# Minibinder design against a thioredoxin family protein

The starting design is an 89-residue helical minibinder that lays its first two helices against a thioredoxin family protein from Burkholderiales genera incertae sedis, with its third helix at the edge of the site.

Target sequence: MLAHGGARSAGLPVSYRAIVVQPTGLPTHAEFDLRPAIDQARREKKSLYVYLGADDCPYCRRYEAFLAQNAGELLPHFAGYLIVDLRSSLKISSKALIIRTNLGALPYAEFQRTIGDERARLLVYPSVWLLDTEVKPLMQMPAGTGTFQTVPEQLEILNLVQ

Starting binder sequence: MTRRERRILRRKYRFGKRIFKKRIRAIEARGKEDLDEAREVLENVLRLVATGLGDVYKLIYEAAKAKSIEEFKEGFDEVMDYIKEKYLR

Folding the sequences together gives this model.
């Protein structure tokens, strides 16, 4: 249903110029390859803003609409990040979701452990991770619940690691 | 932990205390005790603060089991006190 307004298609708004990553290996696996984005972030000396969203996820649409509606105020605060848009689906189980980085390919739960989340056995959409180019976590953004989706909060959060 | 990492953690710690208090007060002000929203606020704030601190995530999991707003407040304070004592002294 597209009656929610013009910029409601799945994924981050076009104005954010994200590197879109589609999964490969469907339907058995959904592998998201971050290596090209990591390489580009290194060349540009940027951190990574990694969005994991699903095409059938109402919370994702809400967050994406928030970003679209507030791009004028928010975009300048993304300047230090290379923005990556991982296009997942609610039909993909956490066991099938694989994250590939320069450190190897890991099922999502195991990837979460390598970036410090020992309890991240649950696949939550949307998820936002701020990473350095060594795939070391700078911060998990509070995107999955919509709890902090106001411009002042998002600006403050985006600047916490600067 | 590097000096930069400690500085970032201190900034996240201060943000987390302020934003959790603000959000919990908003939940209480609505008159309905929405435990699902309180749990989501607690988990989001603590995961933001504790990103990369594996030992803290077990404490977050336990705090998320709270059965009342007051228990969420107590659990939040306990996790934040742990972070302060171990990482921010």
């Amino acid at each position: 249903m597209l009656a929610h307004g013009g910029a409601r298609s799945a994924g981050l708004p076009v104005s954010y110029r994200a590197i879109v990553v589609q999964p490969t290996g469907l339907p058995t696996h959904a592998e998201f390859d971050l290596r090209p984005a990591i390489d580009q972030a290194r060349r540009e000396k940027k951190s990574l803003y990694v969005y994991l969203g699903a095409d059938d996820c109402p919370y994702c649409r809400r967050y994406e609409a928030f970003l679209a509606q507030n791009a004028g105020e928010l975009l300048p605060h993304f300047a230090g990040y290379l923005i990556v848009d991982l296009r997942s689906s609610l039909k993909i189980s956490s066991k099938a979701l694989i994250i590939r980085t320069n450190l190897g390919a890991l099922p999502y739960a195991e990837f979460q452990r390598t970036i410090g989340d020992e309890r991240a056995r649950l696949l939550v959409y949307p998820s936002v991770w701020l990473l350095d180019t060594e795939v070391k976590p700078l911060m998990q953004m509070p995107a999955g619940t919509g709890t902090f989706q106001t411009v002042p909060e998002q600006l403050e959060i985006l600047n916490l690691v600067q | 932990m590097t000096r930069r990492e400690r500085r970032i953690l201190r900034r996240k710690y201060r943000f987390g205390k302020r934003i959790f208090k603000k959000r919990i007060r908003a939940i209480e002000a609505r008159g309905k005790e929405d435990l699902d929203e309180a749990r989501e606020v607690l988990e989001n704030v603590l995961r933001l603060v504790a990103t990369g601190l594996g030992d803290v995530y077990k404490l977050i999991y336990e705090a998320a089991k709270a059965k009342s707003i007051e228990e969420f407040k107590e659990g939040f304070d306990e996790v934040m006190d742990y972070i302060k004592e171990k990482y921010l002294r």

Binder F15, I19, V45 and L48 cover a hydrophobic patch formed by target M139, P142, F148, I157 and L160. Binder K12 and T51 hydrogen-bond to the backbone of a target strand, at L138 and Q140. Around the rim, binder R18, R23 and R47 form salt bridges with target E156, E153 and D117, respectively. All structures and binding changes here are computed predictions, not measurements.

Candidate 1. If the starting design takes K12E, K22P and G54A, it is predicted to bind the target far less strongly. No reliable bound arrangement emerges, so the new contacts are unknown. Binder K12 had bonded to the backbone of target L138 and lain against M139 and L160, and glutamate cannot donate that hydrogen bond. Binder K22 and G54 had little contact to lose, but proline may disrupt helix 1. Any of the mutations could contribute.

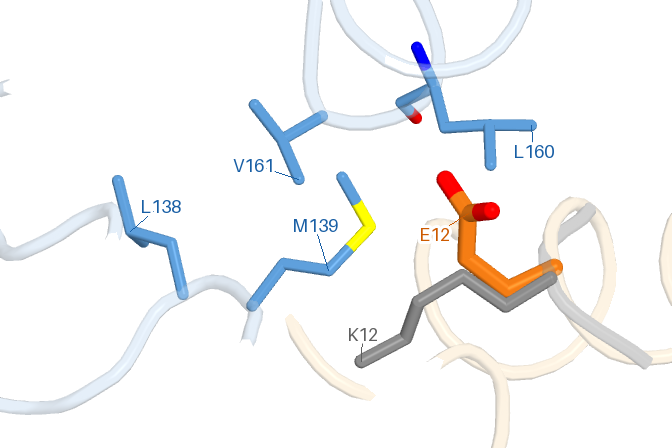
K12E laid onto the earlier pose near target L138, M139 and L160, with the old side chain gray, the new one orange and target residues blue. The close-ups each come from a single predicted structure, whose polar contacts are dashed; the description keeps to bonds found in a majority of the models.

Candidate 2. R4Y, R18K and L48F likely make a poorer binder than the starting design. Binder K18 keeps the salt bridge to target E156, and position 4 stays peripheral. On helix 2, F48 reaches target F148 and L160 but leaves P142. Binder I8 and F15 gain contacts, while I19, R23 and V45 all stop packing against target F148. The larger ring may be displacing its neighbours, though its effect is not isolated.

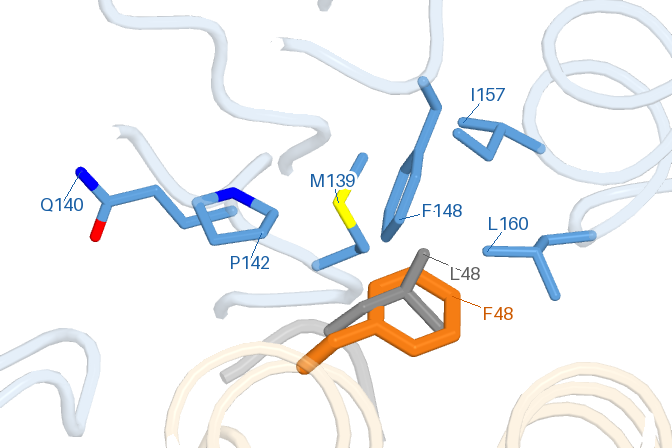
L48F among target M139, P142, F148, I157 and L160.

Candidate 3. The L53I variant's predicted binding parallels that of the starting design. Binder L53, in the loop between helices 2 and 3, only grazes target G116, and isoleucine makes no lasting contact. There appears to be little to lose here.

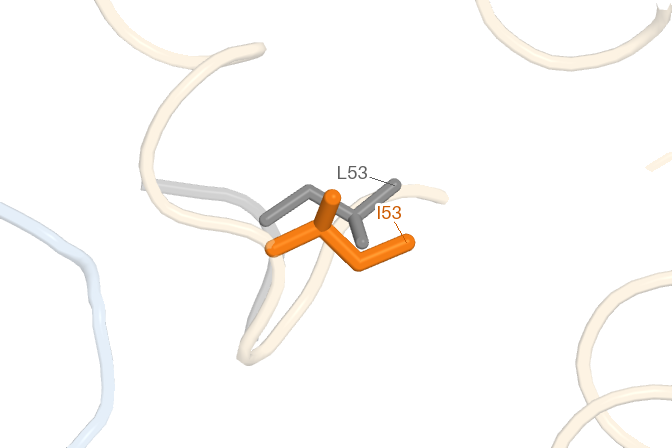
L53I, with no target residue near enough to be drawn.

Candidate 4. Relative to the starting design, L53R is not expected to alter the association with the target. Arginine brushes target G116 as leucine did, and its charge finds no partner. Binder E40 comes away from target T145 at no evident cost.

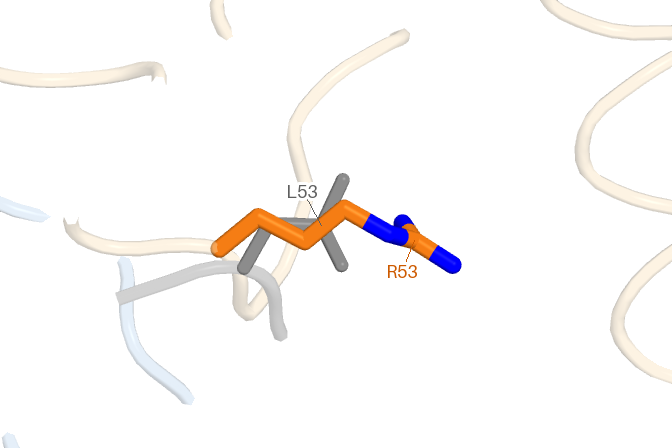
L53R, with no target residue in drawing range.

Candidate 5. With E5Y, the binder is predicted to hold the target more strongly than the starting design does. Near the beginning of helix 1, the glutamate skims target K136, whereas the tyrosine skims P137. Such faint contacts do not explain the gain. E5Y is carried forward in the best design so far.

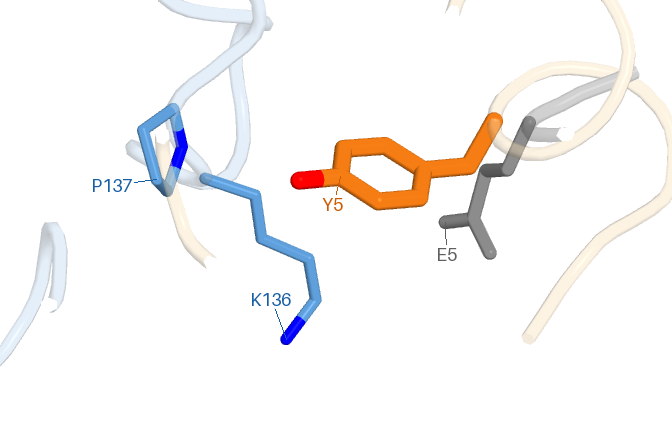
E5Y beside target K136 and P137.

Candidate 6. N44Y likely leaves the binder on par with the best design so far. Both side chains at this helix 2 position rest against target P142, T147 and F148, and the hydrogen bond moves from target T147 to T145. The ring seems to fit without adding anything, and it is not kept.

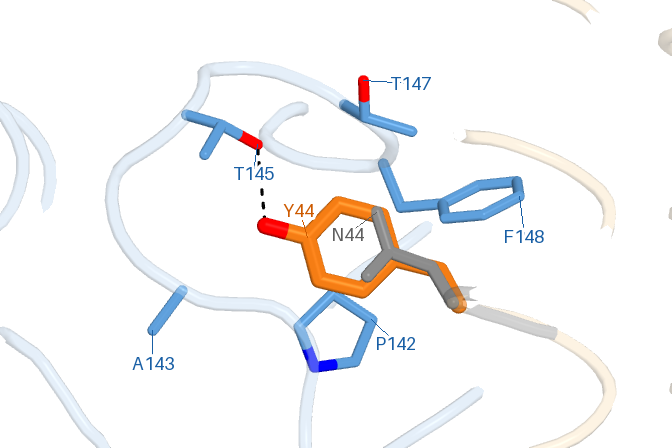
N44Y next to target P142, T145, T147 and F148.

Candidate 7. The variant with N44V, L48I and Y57F outperforms the best design so far in predicted binding. Binder V44 stays against target T147 and F148, giving up the hydrogen bond to T147 and the contact with P142. Binder I48 picks up target P142 while holding M139 and I157. On helix 3, F57 keeps target D117 but leaves G116. Elsewhere, binder E40 settles against target T147, and binder R11 loses its bond to the backbone of target N159. Compact, branched nonpolar side chains may fit the hydrophobic patch better, but no single mutation can be credited. All three are carried forward with E5Y.

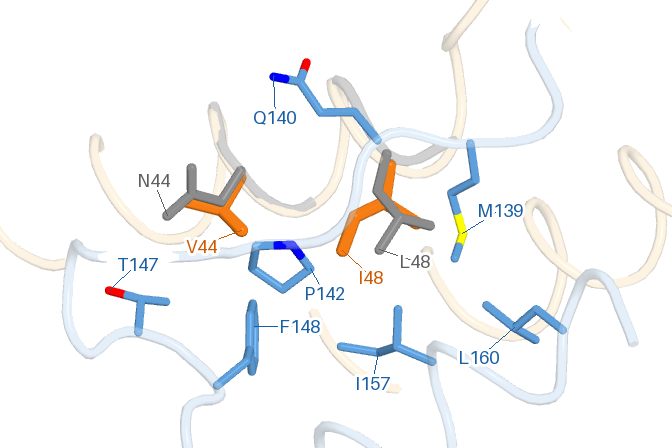
L48I and N44V with target M139, P142, T147, F148 and I157.

Candidate 8. Relative to the best design so far, D55H weakens the modelled association. Binder D55, on helix 3, has no stable target contact, and histidine only just reaches target E118. Binder Y61 gains a hydrogen bond to target D117, while binder R4 loses its packing against target L138. These shifts give no clear cause. Aspartate often stabilizes the beginning of a helix, so the cost may lie within the binder.

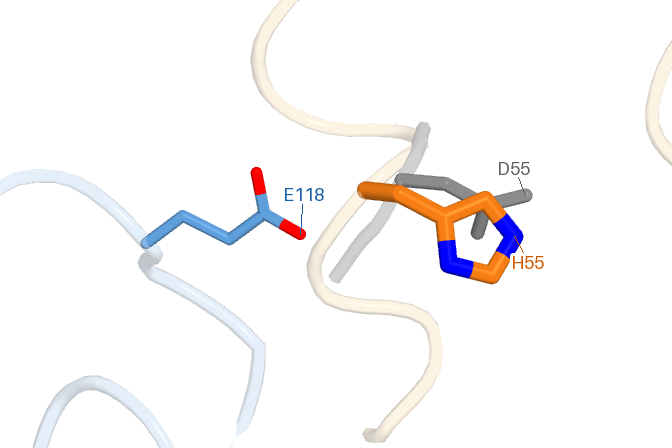
D55H near target E118.

Candidate 9. If the best design so far takes Y5E, I48P and G54P, it is expected to bind far less strongly. In that design, binder Y5 hydrogen-bonds to target D132 and lies against K136 and L138; glutamate offers only a salt bridge to K136. Binder P48 loses target I157, while binder P54 meets target G116. Binder R4 also lets go of target S47 and L138, and binder K12 of target L160. Proline lacks a backbone amide hydrogen, so it may distort helix 2 or 3, compounding the reversal of a favorable mutation.

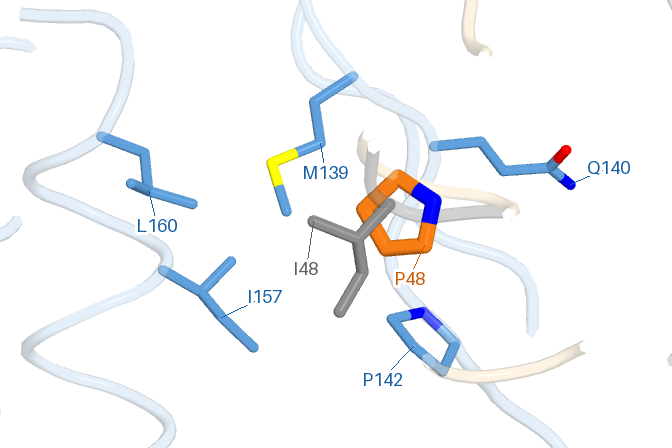
I48P facing target M139, P142 and I157.

Candidate 10. R18N gives a binder that is likely level with the best design so far. The salt bridge from helix 1 to target E156 disappears, as do the contacts of binder R4 with target S47 and L138. A salt bridge at the rim competes with water, which may be why this one is dispensable. The mutation is not kept.

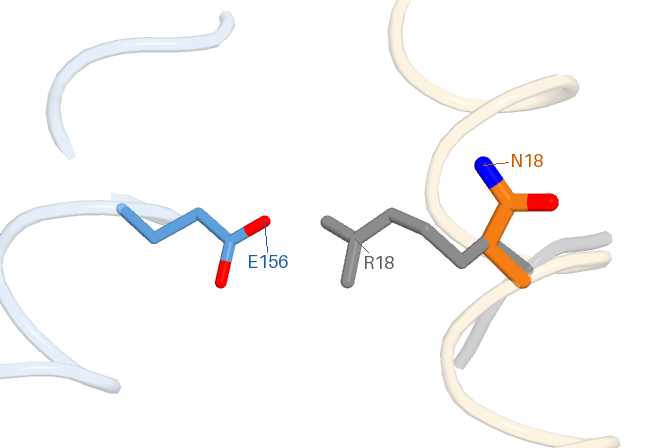
R18N and target E156.

Candidate 11. The variant with K12M, E43F and R47Y falls far short of the best design so far in computed binding. Binder M12 still touches target M139 but loses L160 and the backbone bond to L138. On helix 2, Y47 trades the salt bridge with target D117 for a glancing contact with Q140, and position 43 stays off the interface. Losing the polar interactions of both basic side chains is a plausible cause, though their shares cannot be separated.

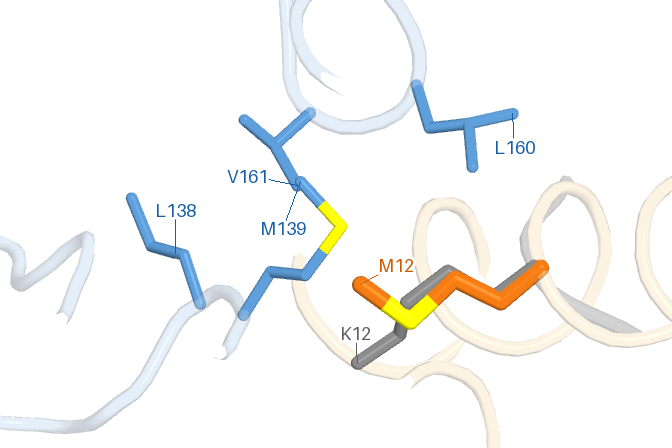
K12M alongside target L138, M139 and L160.

Candidate 12. Compared with the best design so far, A50K leaves the predicted association unchanged. At the end of helix 2, lysine reaches the backbone of target G116 with a hydrogen bond, where alanine had no regular partner. Binder F57 shifts from target D117 to E118, and binder R4 loses its bond to target S47. Gains and losses may cancel, and A50 stays.

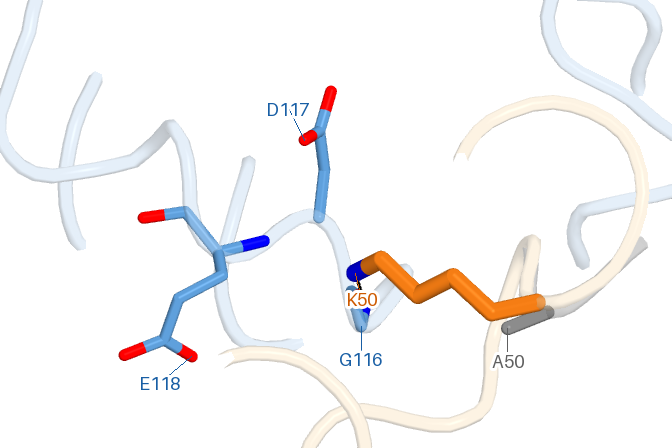
A50K near target G116, D117 and E118.

Candidate 13. If the binder takes L53E, it is predicted to bind just as strongly as the best design so far. Glutamate, like leucine, only skirts target G116. Nonpolar, positive and negative replacements have now all made little difference, which suggests that this loop side chain contributes little to binding.

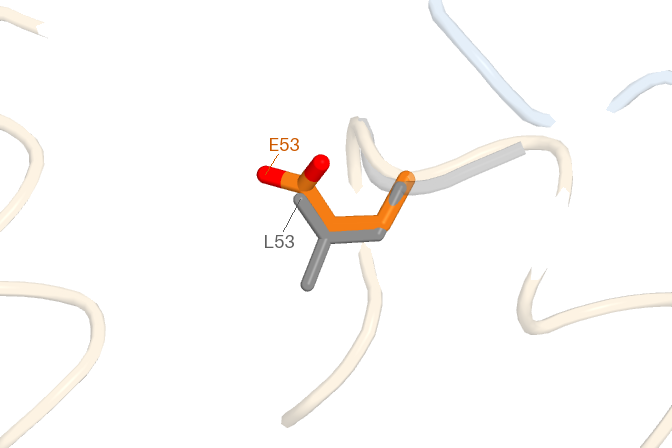
L53E, with no target residue close enough to appear.

Candidate 14. I8V, R23K and G52N together likely give a poorer binder than the best design so far. Binder V8 keeps target V161, and binder K23 keeps target F148 and E153 while adding a bond to the backbone of T147. In the binder's loop, N52 bonds to the backbone of target P137, but neighbouring T51 loses its bond to target Q140. Binder V44 also leaves target T147. Replacing the flexible glycine may reshape the loop, although the other mutations could be responsible too.

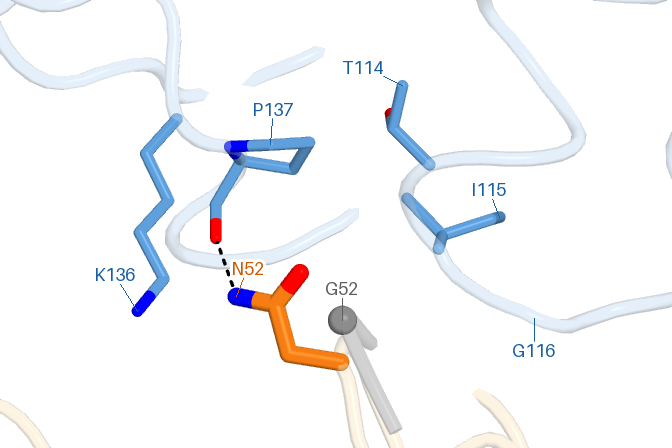
G52N among target I115, G116, K136 and P137.

Candidate 15. The variant with R4S, I8V and E40Q underperforms the best design so far in modelled binding. Binder S4 loses arginine's hydrogen bond to target S47 and its packing against L138. Binder V8 still meets target V161, and binder Q40 preserves the bonds to target T145 and T147. R4S is the most visible change, yet the same contacts vanish without penalty in candidate 10. The smaller side chain at binder position 8 or the altered charges may also matter.

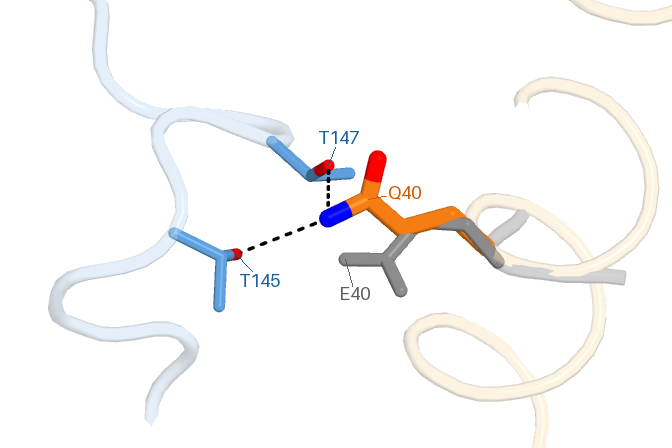
E40Q beside target T145 and T147.

Candidate 16. Relative to the best design so far, F15L, R18E and E43K greatly weaken the predicted association. Binder L15 keeps target E156 but no longer reaches I157 or L160. Binder E18 loses the salt bridge and puts a like charge near target E156. Binder K43 stays clear of the target, while binder E40 detaches from target T145 and T147. Since R18N is tolerated, the missing bridge alone is an unlikely cause; lost hydrophobic cover and charge repulsion are more plausible.

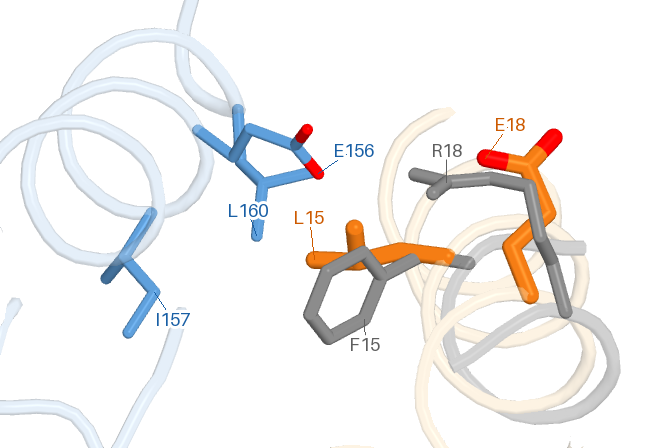
F15L and R18E opposite target E156, I157 and L160.

Candidate 17. With R11Y, the binder is expected to bind less strongly than the best design so far. Both side chains at this helix 1 position lie against target L160, so the contacts do not account for the loss. Arginine's charge or flexibility may better suit the nearby end of the target chain.

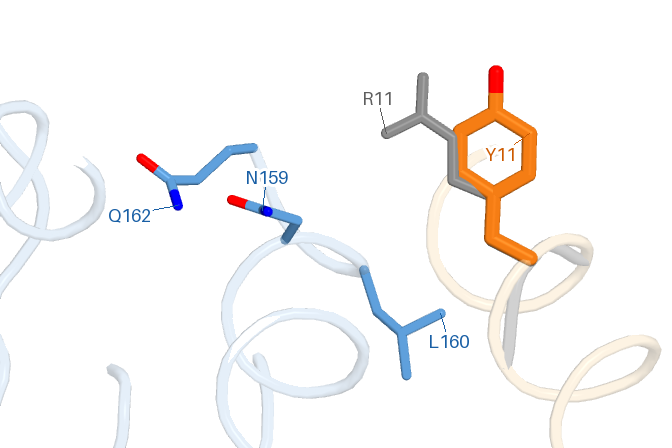
R11Y near target N159, L160 and Q162.

Candidate 18. F57H likely yields a binder on par with the best design so far. The helix 3 ring moves from target D117 to E118, and binder R47 loses its salt bridge to target D117. This edge of the site appears to tolerate rearrangement. The mutation is not kept.

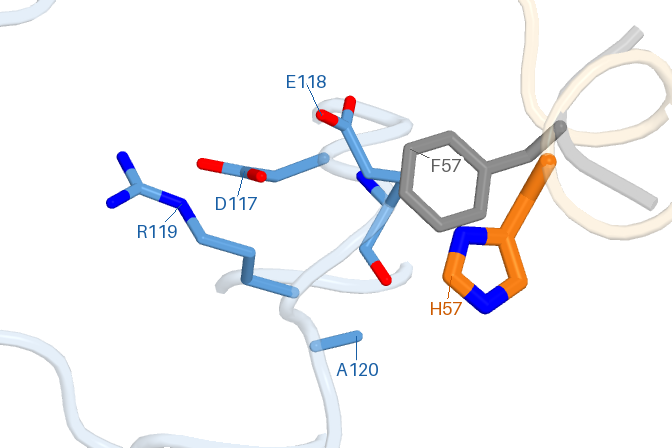
F57H with target D117, E118, R119 and A120.

The best design overall is candidate 7, which carries E5Y, N44V, L48I and Y57F. It is predicted to bind far better than the starting design, and its interface is modelled with confidence.

Final binder sequence: MTRRYRRILRRKYRFGKRIFKKRIRAIEARGKEDLDEAREVLEVVLRIVATGLGDVFKLIYEAAKAKSIEEFKEGFDEVMDYIKEKYLR

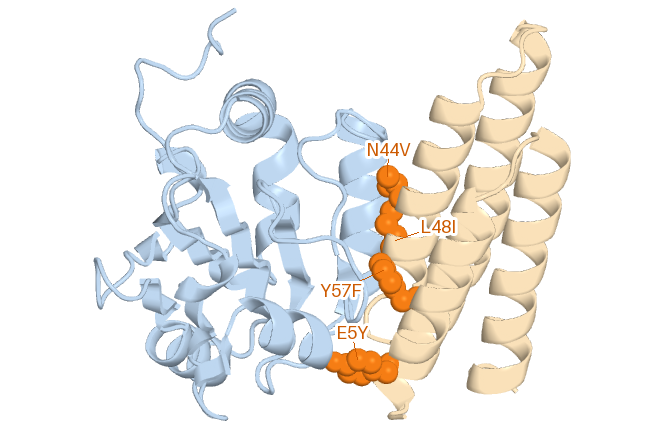
The final complex, with the target pale blue, the binder pale orange and the side chains changed by E5Y, N44V, L48I and Y57F as orange spheres.

The predictions favor a binder that covers this target's hydrophobic patch with closely fitting nonpolar side chains. Binder F15 supplies an aromatic ring over target I157 and L160, binder I19, V44 and V45 surround target F148, and binder I48 spans target M139, P142 and I157. Along helix 1, single mutations support tyrosine over glutamate at position 5 and arginine over tyrosine at position 11. The favored design also keeps binder K12 and T51 bonded to the target's strand backbone, and a basic residue at binder position 23 facing target E153.

The predictions disfavor candidates that put proline in the binder's helices, replace K12 or G52, shrink I8 or F15, enlarge position 48 to phenylalanine, or place an acid at position 18, although each of these appears only alongside other mutations. Binder positions 50, 53 and 57 tolerate the substitutions tried, and the salt bridges from binder R18 and R47 can each be lost without a clear predicted cost, so preserving the nonpolar core looks more important than adding polar contacts at the rim.